The target was YusQ, a bacterial tautomerase. The binding site lay mainly along one of its helices and the loop that follows it, and the binder was a helical miniprotein of 67 residues.

Target sequence: MPFVRISLPKKLSLVTKNNISEAIHQSLIAEFHIPSADYFHVIEELERHQIKYPESYLGVSHSEEIVYVQITAGQGRTVEQKRKLYHQIATKIAATTEILINNVIIVLLENNGLENWSFGNGEIQEPTHLKK

Starting binder: GPEEFRRSIESRMSRPEDRELFRRFVEAMREHREKLKAEGNDEAVRQLEERMHKQAMFMLAQALARQ

Computed backbone of the complex, before any changes:
Amino acid sequence: MPFVRISLPKKLSLVTKNNISEAIHQSLIAEFHIPSADYFHVIEELERHQIKYPESYLGVSHSEEIVYVQITAGQGRTVEQKRKLYHQIATKIAATTEILINNVIIVLLENNGLENWSFGNGEIQEPTHLKK
Amino acid sequence: GPEEFRRSIESRMSRPEDRELFRRFVEAMREHREKLKAEGNDEAVRQLEERMHKQAMFMLAQALARQ
């Protein structure tokens, strides 16, 4: 169910872009317990002039290698779950790519109801909860 | 060795949240290294080790700037 938008420099390699997406997805599985099939990512490749950032903000320095991660997820996770998610995303990106950990900016938006999503056909779908 | 390098970096971080972030980074690096070794990609392993050092030193510099 989470929707992820990733805004990053176009010059990054395809491998780097894929590793960023995978790091986020695996972090969501591990910390937010989403089903592995719930993989809804948009990778926005941007030129230098299309990305704006403060060189220093709240004690964190940034550079043009910045990656913005916007996540829309269902509400109900705790502050601790969110901290763990941010830690996992940032450290997995730093471990699997050349992106420095300070350049990973994450914005989490919480959605308060299933009526706020439509996965196609212009309809509200109800999740399947029944298993045999 | 690598454990002594890790402990040296971590010991110089005064904030608990900086130390926790560093520990998570080290674990993520170990997991990725094992994956690359299992794939037989020796060049990627060498590149990873160089990146690990750069990332660790950068995380330390950020932590020291906050002290």
């Amino acid at each position: 169910m989470p929707f992820v938008r990733i805004s990053l420099p176009k010059k990054l390699s395809l491998v780097t872009k894929n590793n960023i997406s995978e790091a986020i997805h695996q972090s969501l599985i591990a910390e937010f317990h989403i089903p592995s099939a719930d993989y809804f990512h948009v990778i926005e490749e941007l030129e230098r002039h299309q990305i704006k950032y403060p060189e220093s903000y709240l004690g964190v320095s940034h550079s043009e290698e910045i990656v913005y991660v916007q996540i829309t997820a269902g509400q109900g996770r705790t502050v601790e779950q969110k901290r763990k998610l941010y830690h996992q995303i940032a450290t997995k990106i730093a471990a699997t790519t050349e992106i420095l950990i300070n350049n990973v900016i994450i914005v989490l938006l919480e959605n308060n109801g299933l009526e706020n999503w439509s996965f196609g056909n212009g309809e509200i779908q109800e999740p399947t909860h029944l298993k045999k | 060795g690598p454990e002594e390098f890790r402990r040296s970096i971590e010991s110089r971080m005064s904030r608990p949240e900086d130390r926790e972030l560093f520990r998570r980074f080290v674990e993520a690096m170990r997991e990725h290294r094992e994956k690359l070794k299992a794939e037989g990609n020796d060049e990627a392993v060498r590149q990873l080790e160089e990146r690990m050092h750069k990332q660790a030193m950068f995380m330390l510099a950020q932590a020291l700037a906050r002290q």

All structures and outcomes here were computed by a predictive model, and none was measured. Each step edited the best binder so far, called the parent, and was compared with it. At the start, the binder's second helix faced the target helix from His87 to Thr96, and its third helix faced the target loop from Glu98 to Asn102.

## Step 1: Positions 24 and 25

Arg24→Tyr and Phe25→Tyr changed neighbours on the second helix. Arg24 had rested against target His87 and Thr91 and hydrogen-bonded to Gln88, while Phe25 had covered target Thr91, Ala94 and Ala95. Predicted binding was stronger, and both edits were carried forward. Tyr24 packed against target His87, Gln88 and Thr91, and Tyr25 kept the phenylalanine's partners. A broad ring at 24 may cover this helix face better than a flexible arginine, though neither edit was tested alone.

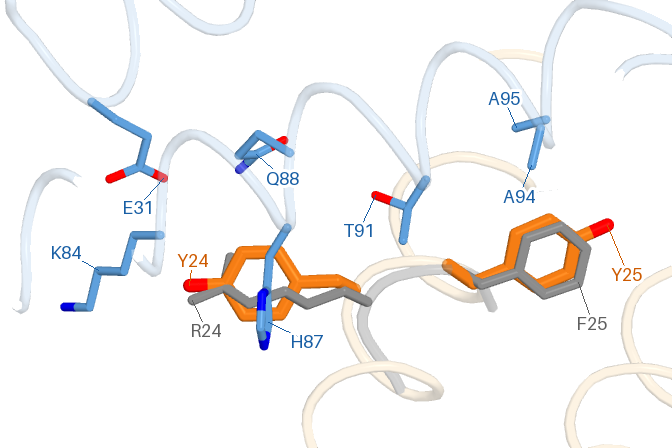
Arg24→Tyr and Phe25→Tyr near target His87, Gln88, Thr91, Ala94 and Ala95, with old side chains gray, new ones orange and target residues blue. Only one of the repeated predictions is pictured each time, with dashes for its possible hydrogen bonds; only those that persist from model to model count as bonds in the text.

## Step 2: Positions 51 and 55

Arg51→Trp and Gln55→Val altered the third helix. Arg51 had formed a salt bridge with target Glu98 and hydrogen bonds to the backbone of Ala95 and Thr97; Gln55 had bonded to the target backbone at Ile99 and Ile101. Predicted affinity fell sharply. The model could not place this variant reliably, perhaps because the two hydrophobic side chains could not reproduce those polar links.

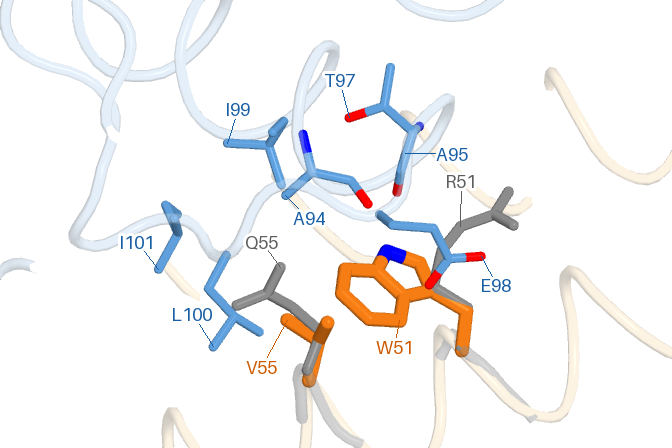
Arg51→Trp and Gln55→Val, laid onto the parent's pose, beside target Thr97 to Ile101.

## Step 3: Positions 4 and 29

Glu4→Ala changed a first-helix residue with no lasting target contact, and Met29→Val shortened one that touched target Ala95. The result was a better predicted binder and became the parent. Val29 still met target Ala95 and Ala4 stayed out of the interface, so the contacts did not explain the gain.

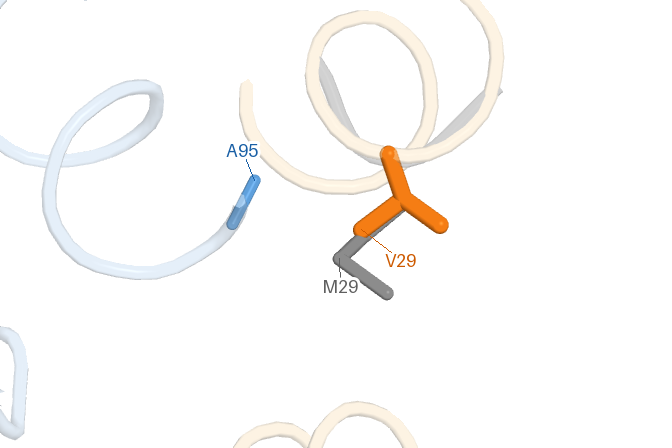
Met29→Val next to target Ala95.

## Step 4: Positions 7 and 55

Arg7→Ala, outside the interface, accompanied Gln55→Asn. Besides making its backbone bonds, Gln55 had leaned on target Ala94 and Leu100. Predicted binding was essentially unchanged, and the parent was retained. Asn55 hydrogen-bonded to the backbone of target Ala94 instead, and binder Arg51 regained a bond to that of Ala95. These links may have offset the lost ones.

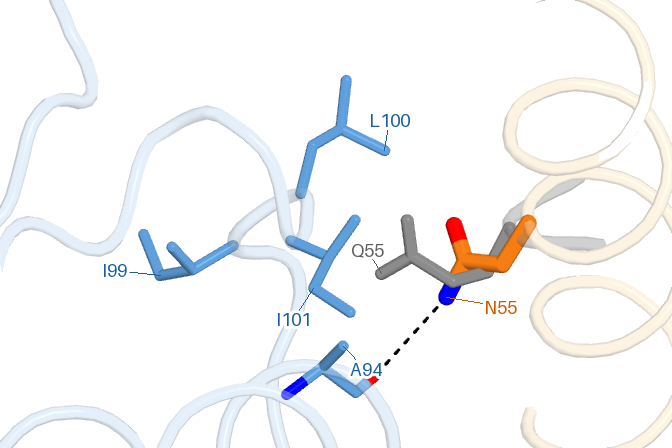
Gln55→Asn with target Ala94, Ile99, Leu100 and Ile101.

## Step 5: Positions 21 and 55

Leu21→Arg replaced a side chain spanning target His87, Thr91 and Ile101, and Gln55→Val replaced the amide bonded to the target loop. The pair was predicted to impair binding. Arg21 reached only target His87, and Val55 made no consistent contact. Valine's side chain cannot hydrogen-bond and arginine may fit leucine's partly nonpolar niche poorly, so either could have been responsible.

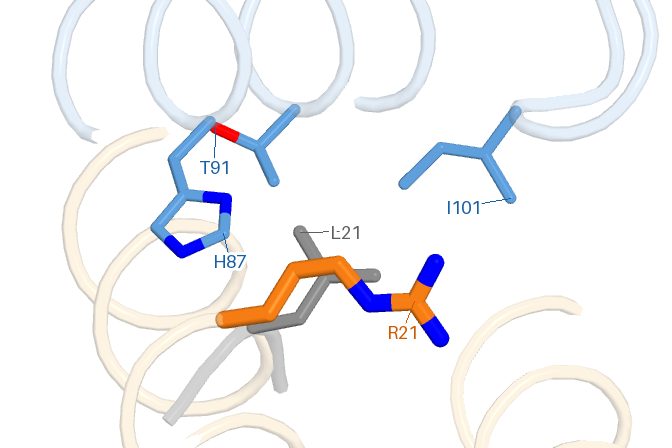
Leu21→Arg among target His87, Thr91 and Ile101.

## Step 6: Positions 28 and 55

Ala28→Leu enlarged a residue lying against target Thr91 and Lys92, while Gln55→Asn shortened the amide at the target loop. By the model, this variant was less likely to bind. Leu28 kept alanine's partners and Asn55 bonded to the backbone of target Ile101, but binder Glu20 and Tyr24 lost target His87. Since Asn55 had been tolerated in step 4, the likelier cause was leucine's bulk displacing the second helix.

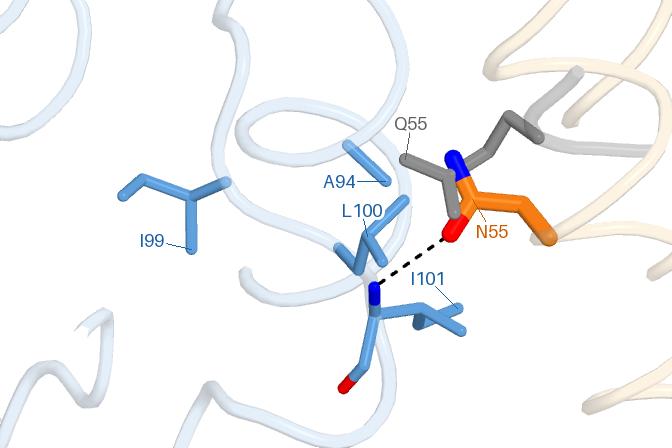
Gln55→Asn beside target Ala94 and Ile99 to Ile101.

## Step 7: Positions 51 and 62

The edits were Arg51→Pro and Gln62→Val. Arg51 had lain against target Glu98, and Gln62 had only grazed target Ser61. Predicted binding was weaker. Neither replacement held a contact with the target, and proline, which lacks a backbone amide hydrogen, may also have disturbed the third helix.

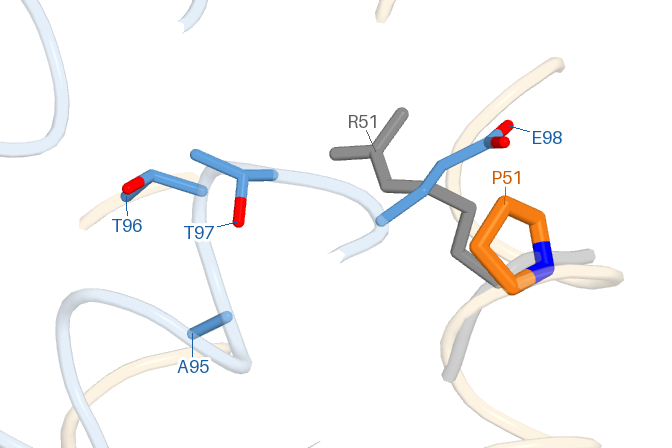
Arg51→Pro opposite target Ala95, Thr96, Thr97 and Glu98.

## Step 8: Positions 20 and 58

Glu20→Gln neutralized a residue that touched target His87 and sat near the similarly charged target Glu80. Phe58→Val replaced a ring lying over target Leu100, Ile101 and Asn102. Predicted affinity stayed about level, and neither edit was kept. Gln20 still touched target His87, while Val58 retained Leu100 and Asn102 but lost Ile101. Reduced repulsion may have balanced reduced packing, or both effects may have been small.

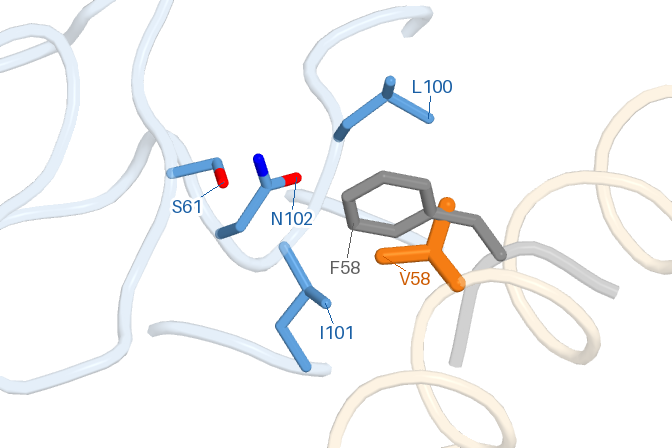
Phe58→Val near target Ser61, Leu100, Ile101 and Asn102.

## Step 9: Positions 25 and 55

Tyr25→Asn exchanged the ring over target Thr91, Ala94 and Ala95 for a small amide, and Gln55→Trp exchanged the loop-bonding amide for a large ring. This was a far poorer predicted binder, with no dependable pose on the target. Lost nonpolar cover at 25 and crowding at 55 were both plausible causes.

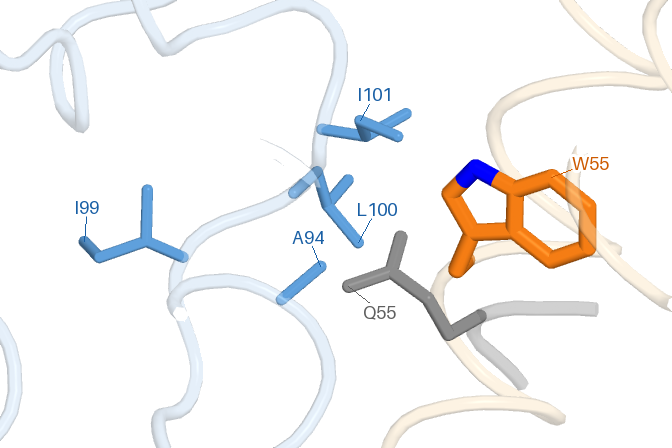
Gln55→Trp with target Ala94, Ile99, Leu100 and Ile101.

## Step 10: Positions 21 and 28

Leu21→Trp came with Ala28→Ser. Leu21 had touched target His87, Thr91 and Ile101, and Ala28 had sat against Thr91 and Lys92. Predicted binding was much weaker. Trp21 met target Lys84, His87 and Gln88 and hydrogen-bonded to His87, but Ser28 scarcely reached the target, and binder Glu31 lost its salt bridge to target Lys92. Added bulk at 21 or polarity at 28 probably kept the helices from seating closely.

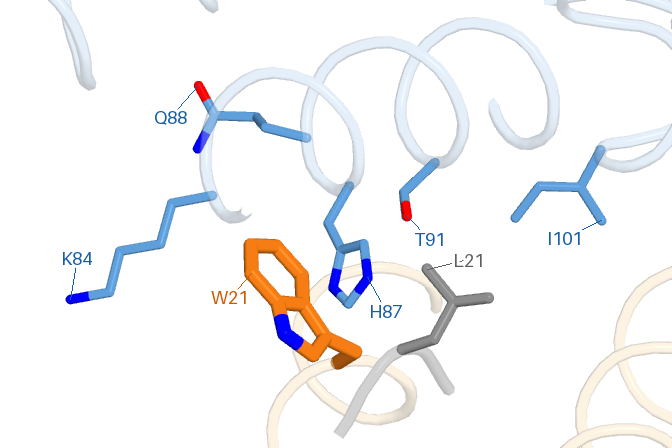
Leu21→Trp near target Lys84, His87, Gln88, Thr91 and Ile101.

## Step 11: Positions 24 and 51

Tyr24→Met replaced the ring on target His87, Gln88 and Thr91, and Arg51→Leu removed the positive charge beside target Glu98. Predicted affinity fell. Met24 kept the same partners and Leu51 touched target Thr97 and Glu98, but binder Gln55 lost its bond to target Ile101. Methionine may cover the helix less well than a ring, and leucine cannot complement an acidic neighbour.

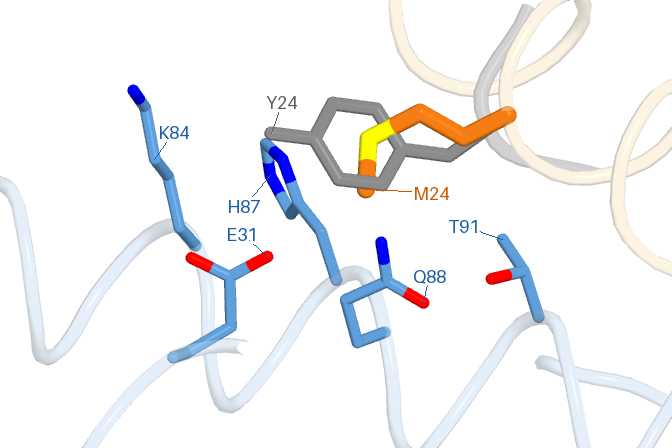
Tyr24→Met facing target His87, Gln88 and Thr91.

## Step 12: Positions 55 and 62

Gln55→Ile put a branched hydrocarbon where the amide had bonded to the target loop, and Gln62→Asn shortened the residue brushing target Ser61. The model rated the variant less likely to bind. Ile55 only skimmed target Leu100, and Asn62 had no stable contact. As with valine at 55, the missing backbone bonds were a likely cause.

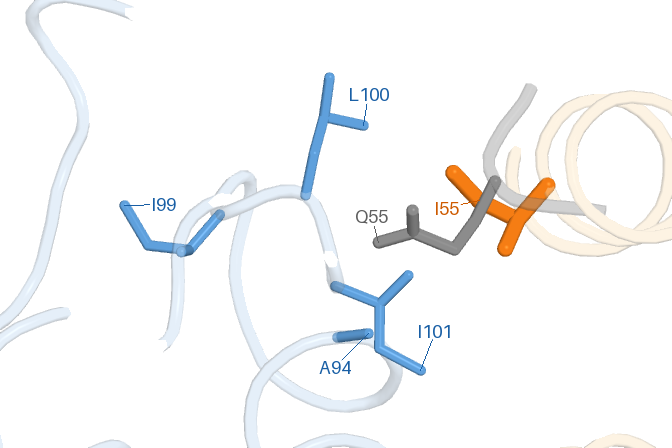
Gln55→Ile alongside target Ala94 and Ile99 to Ile101.

## Step 13: Positions 55 and 59

Gln55→Phe and Met59→Val changed two partners of target Ile101: Gln55 had bonded to its backbone, and Met59 had packed against it. Together they were predicted to impair binding severely. Phe55 touched target Ala94 and Ile101 without hydrogen bonds, Val59 fell out of contact, and binder Phe58 also lost Ile101. Giving up polar and nonpolar contacts at the same spot may explain the size of the drop.

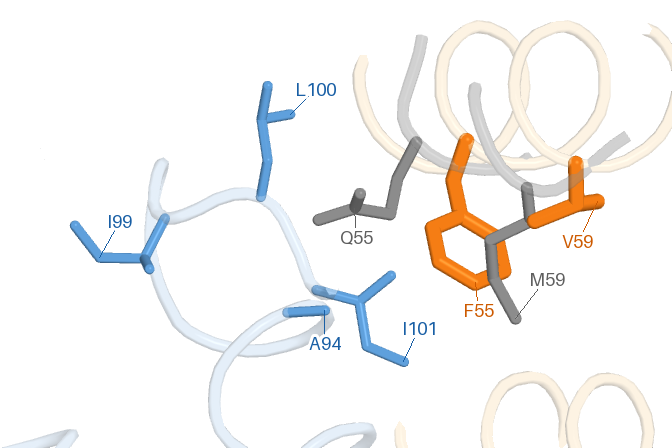
Gln55→Phe and Met59→Val near target Ala94, Ile99, Leu100 and Ile101.

## Step 14: Positions 55 and 58

Gln55→Asn was paired with Phe58→Ile. Gln55 had bonded to the backbone of target Ile99 and Ile101, and Phe58 had covered target Leu100, Ile101 and Asn102. Predicted affinity rose, making this the new parent. Asn55 packed against target Leu100 and Ile101 and kept the Ile101 bond, Ile58 retained the ring's partners, and binder Arg51 bonded to the backbone of target Ala95. Asn55 had brought no gain in its earlier pairings, which suggested that Ile58, or the combination, let the third helix fit the loop more closely.

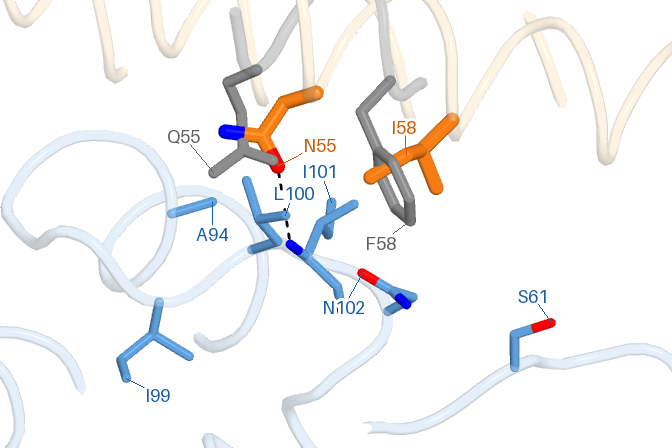
Gln55→Asn and Phe58→Ile beside target Ala94 and Ile99 to Asn102.

## Step 15: Positions 25 and 32

Tyr25→Phe removed the hydroxyl from the ring on target Thr91, Ala94 and Ala95, and His32→Glu changed a residue touching target Thr96. Predicted binding was about the same, so the parent stayed. Both new residues kept their predecessors' partners, suggesting that the ring at 25 mattered more than its hydroxyl.

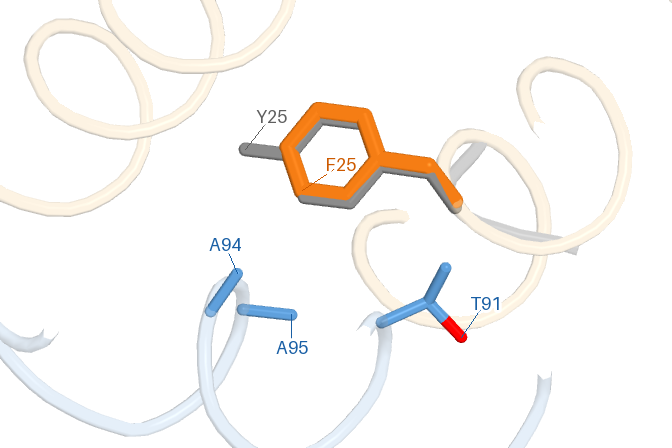
Tyr25→Phe over target Thr91, Ala94 and Ala95.

## Step 16: Positions 25 and 58

Tyr25→His altered the same ring on the target helix, and Ile58→Thr altered the residue on target Leu100, Ile101 and Asn102. By the model, binding became far less likely. His25 made only a glancing contact with target Thr91, and Thr58 kept just Asn102. These smaller, more polar side chains probably left nonpolar surface uncovered, though their effects could not be separated.

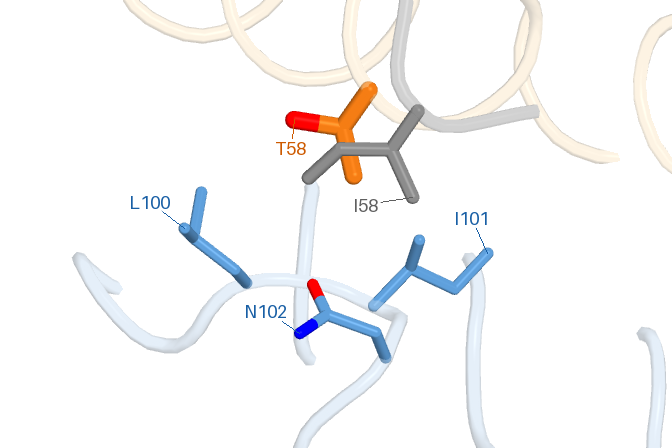
Ile58→Thr by target Leu100, Ile101 and Asn102.

## Step 17: Positions 20 and 62

Glu20→Phe replaced the acid near target Glu80 and His87, and Gln62→His replaced an amide that, in this parent, bonded to the backbone of target Gly59. The variant was a poorer predicted binder. Phe20 lay against target Lys84 and His87, while His62 hardly reached Gly59. The lost hydrogen bond may have outweighed any benefit from removing the charge.

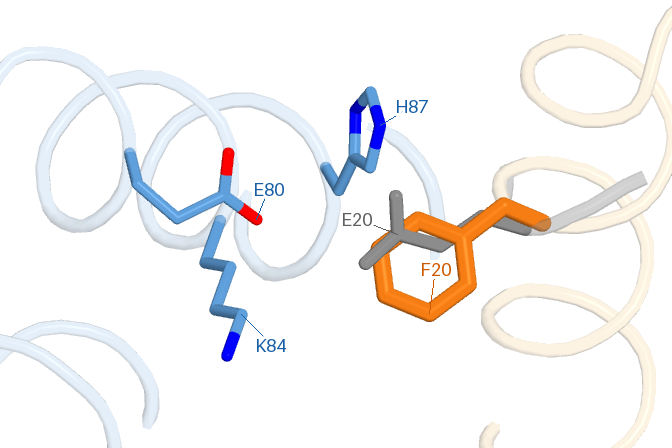
Glu20→Phe near target Glu80, Lys84 and His87.

## The final design

The best design came from step 14 and was a far better predicted binder than the start, with a confidently modelled interface. It carried Glu4→Ala, Arg24→Tyr, Phe25→Tyr, Met29→Val, Gln55→Asn and Phe58→Ile.

Final binder: GPEAFRRSIESRMSRPEDRELFRYYVEAVREHREKLKAEGNDEAVRQLEERMHKNAMIMLAQALARQ

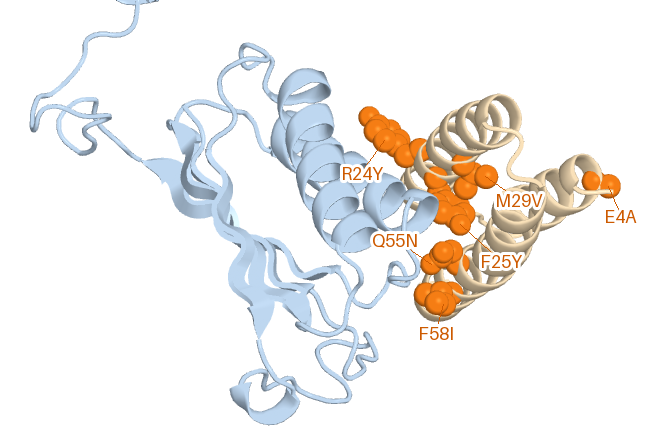
The final complex, with the target pale blue, the binder pale orange and side chains that differ from the start as orange spheres.

## What YusQ wanted from a binder

Against the target helix, the predictions favored tyrosine at binder position 24, over target His87, Gln88 and Thr91, and tyrosine or phenylalanine at 25, over Thr91, Ala94 and Ala95. Around these rings they favored a medium-sized leucine at 21 and a small alanine at 28, with binder Val29 on target Ala95 and binder Glu31 paired with target Lys92.

Against the target loop, they favored an amide at binder position 55 that could hydrogen-bond to the backbone; every variant with a hydrophobic residue there had weaker predicted binding. The best model surrounded it with nonpolar Ile58 and Met59 on target Ile101, and with Arg51 and Gln62 bonding to the target backbone on either side.

Because edits came in pairs, the cautions about single positions were inferences. The predictions disfavored designs with charge or great bulk at 21, larger residues at 28, small polar residues at 25 or 58, or no arginine at 51.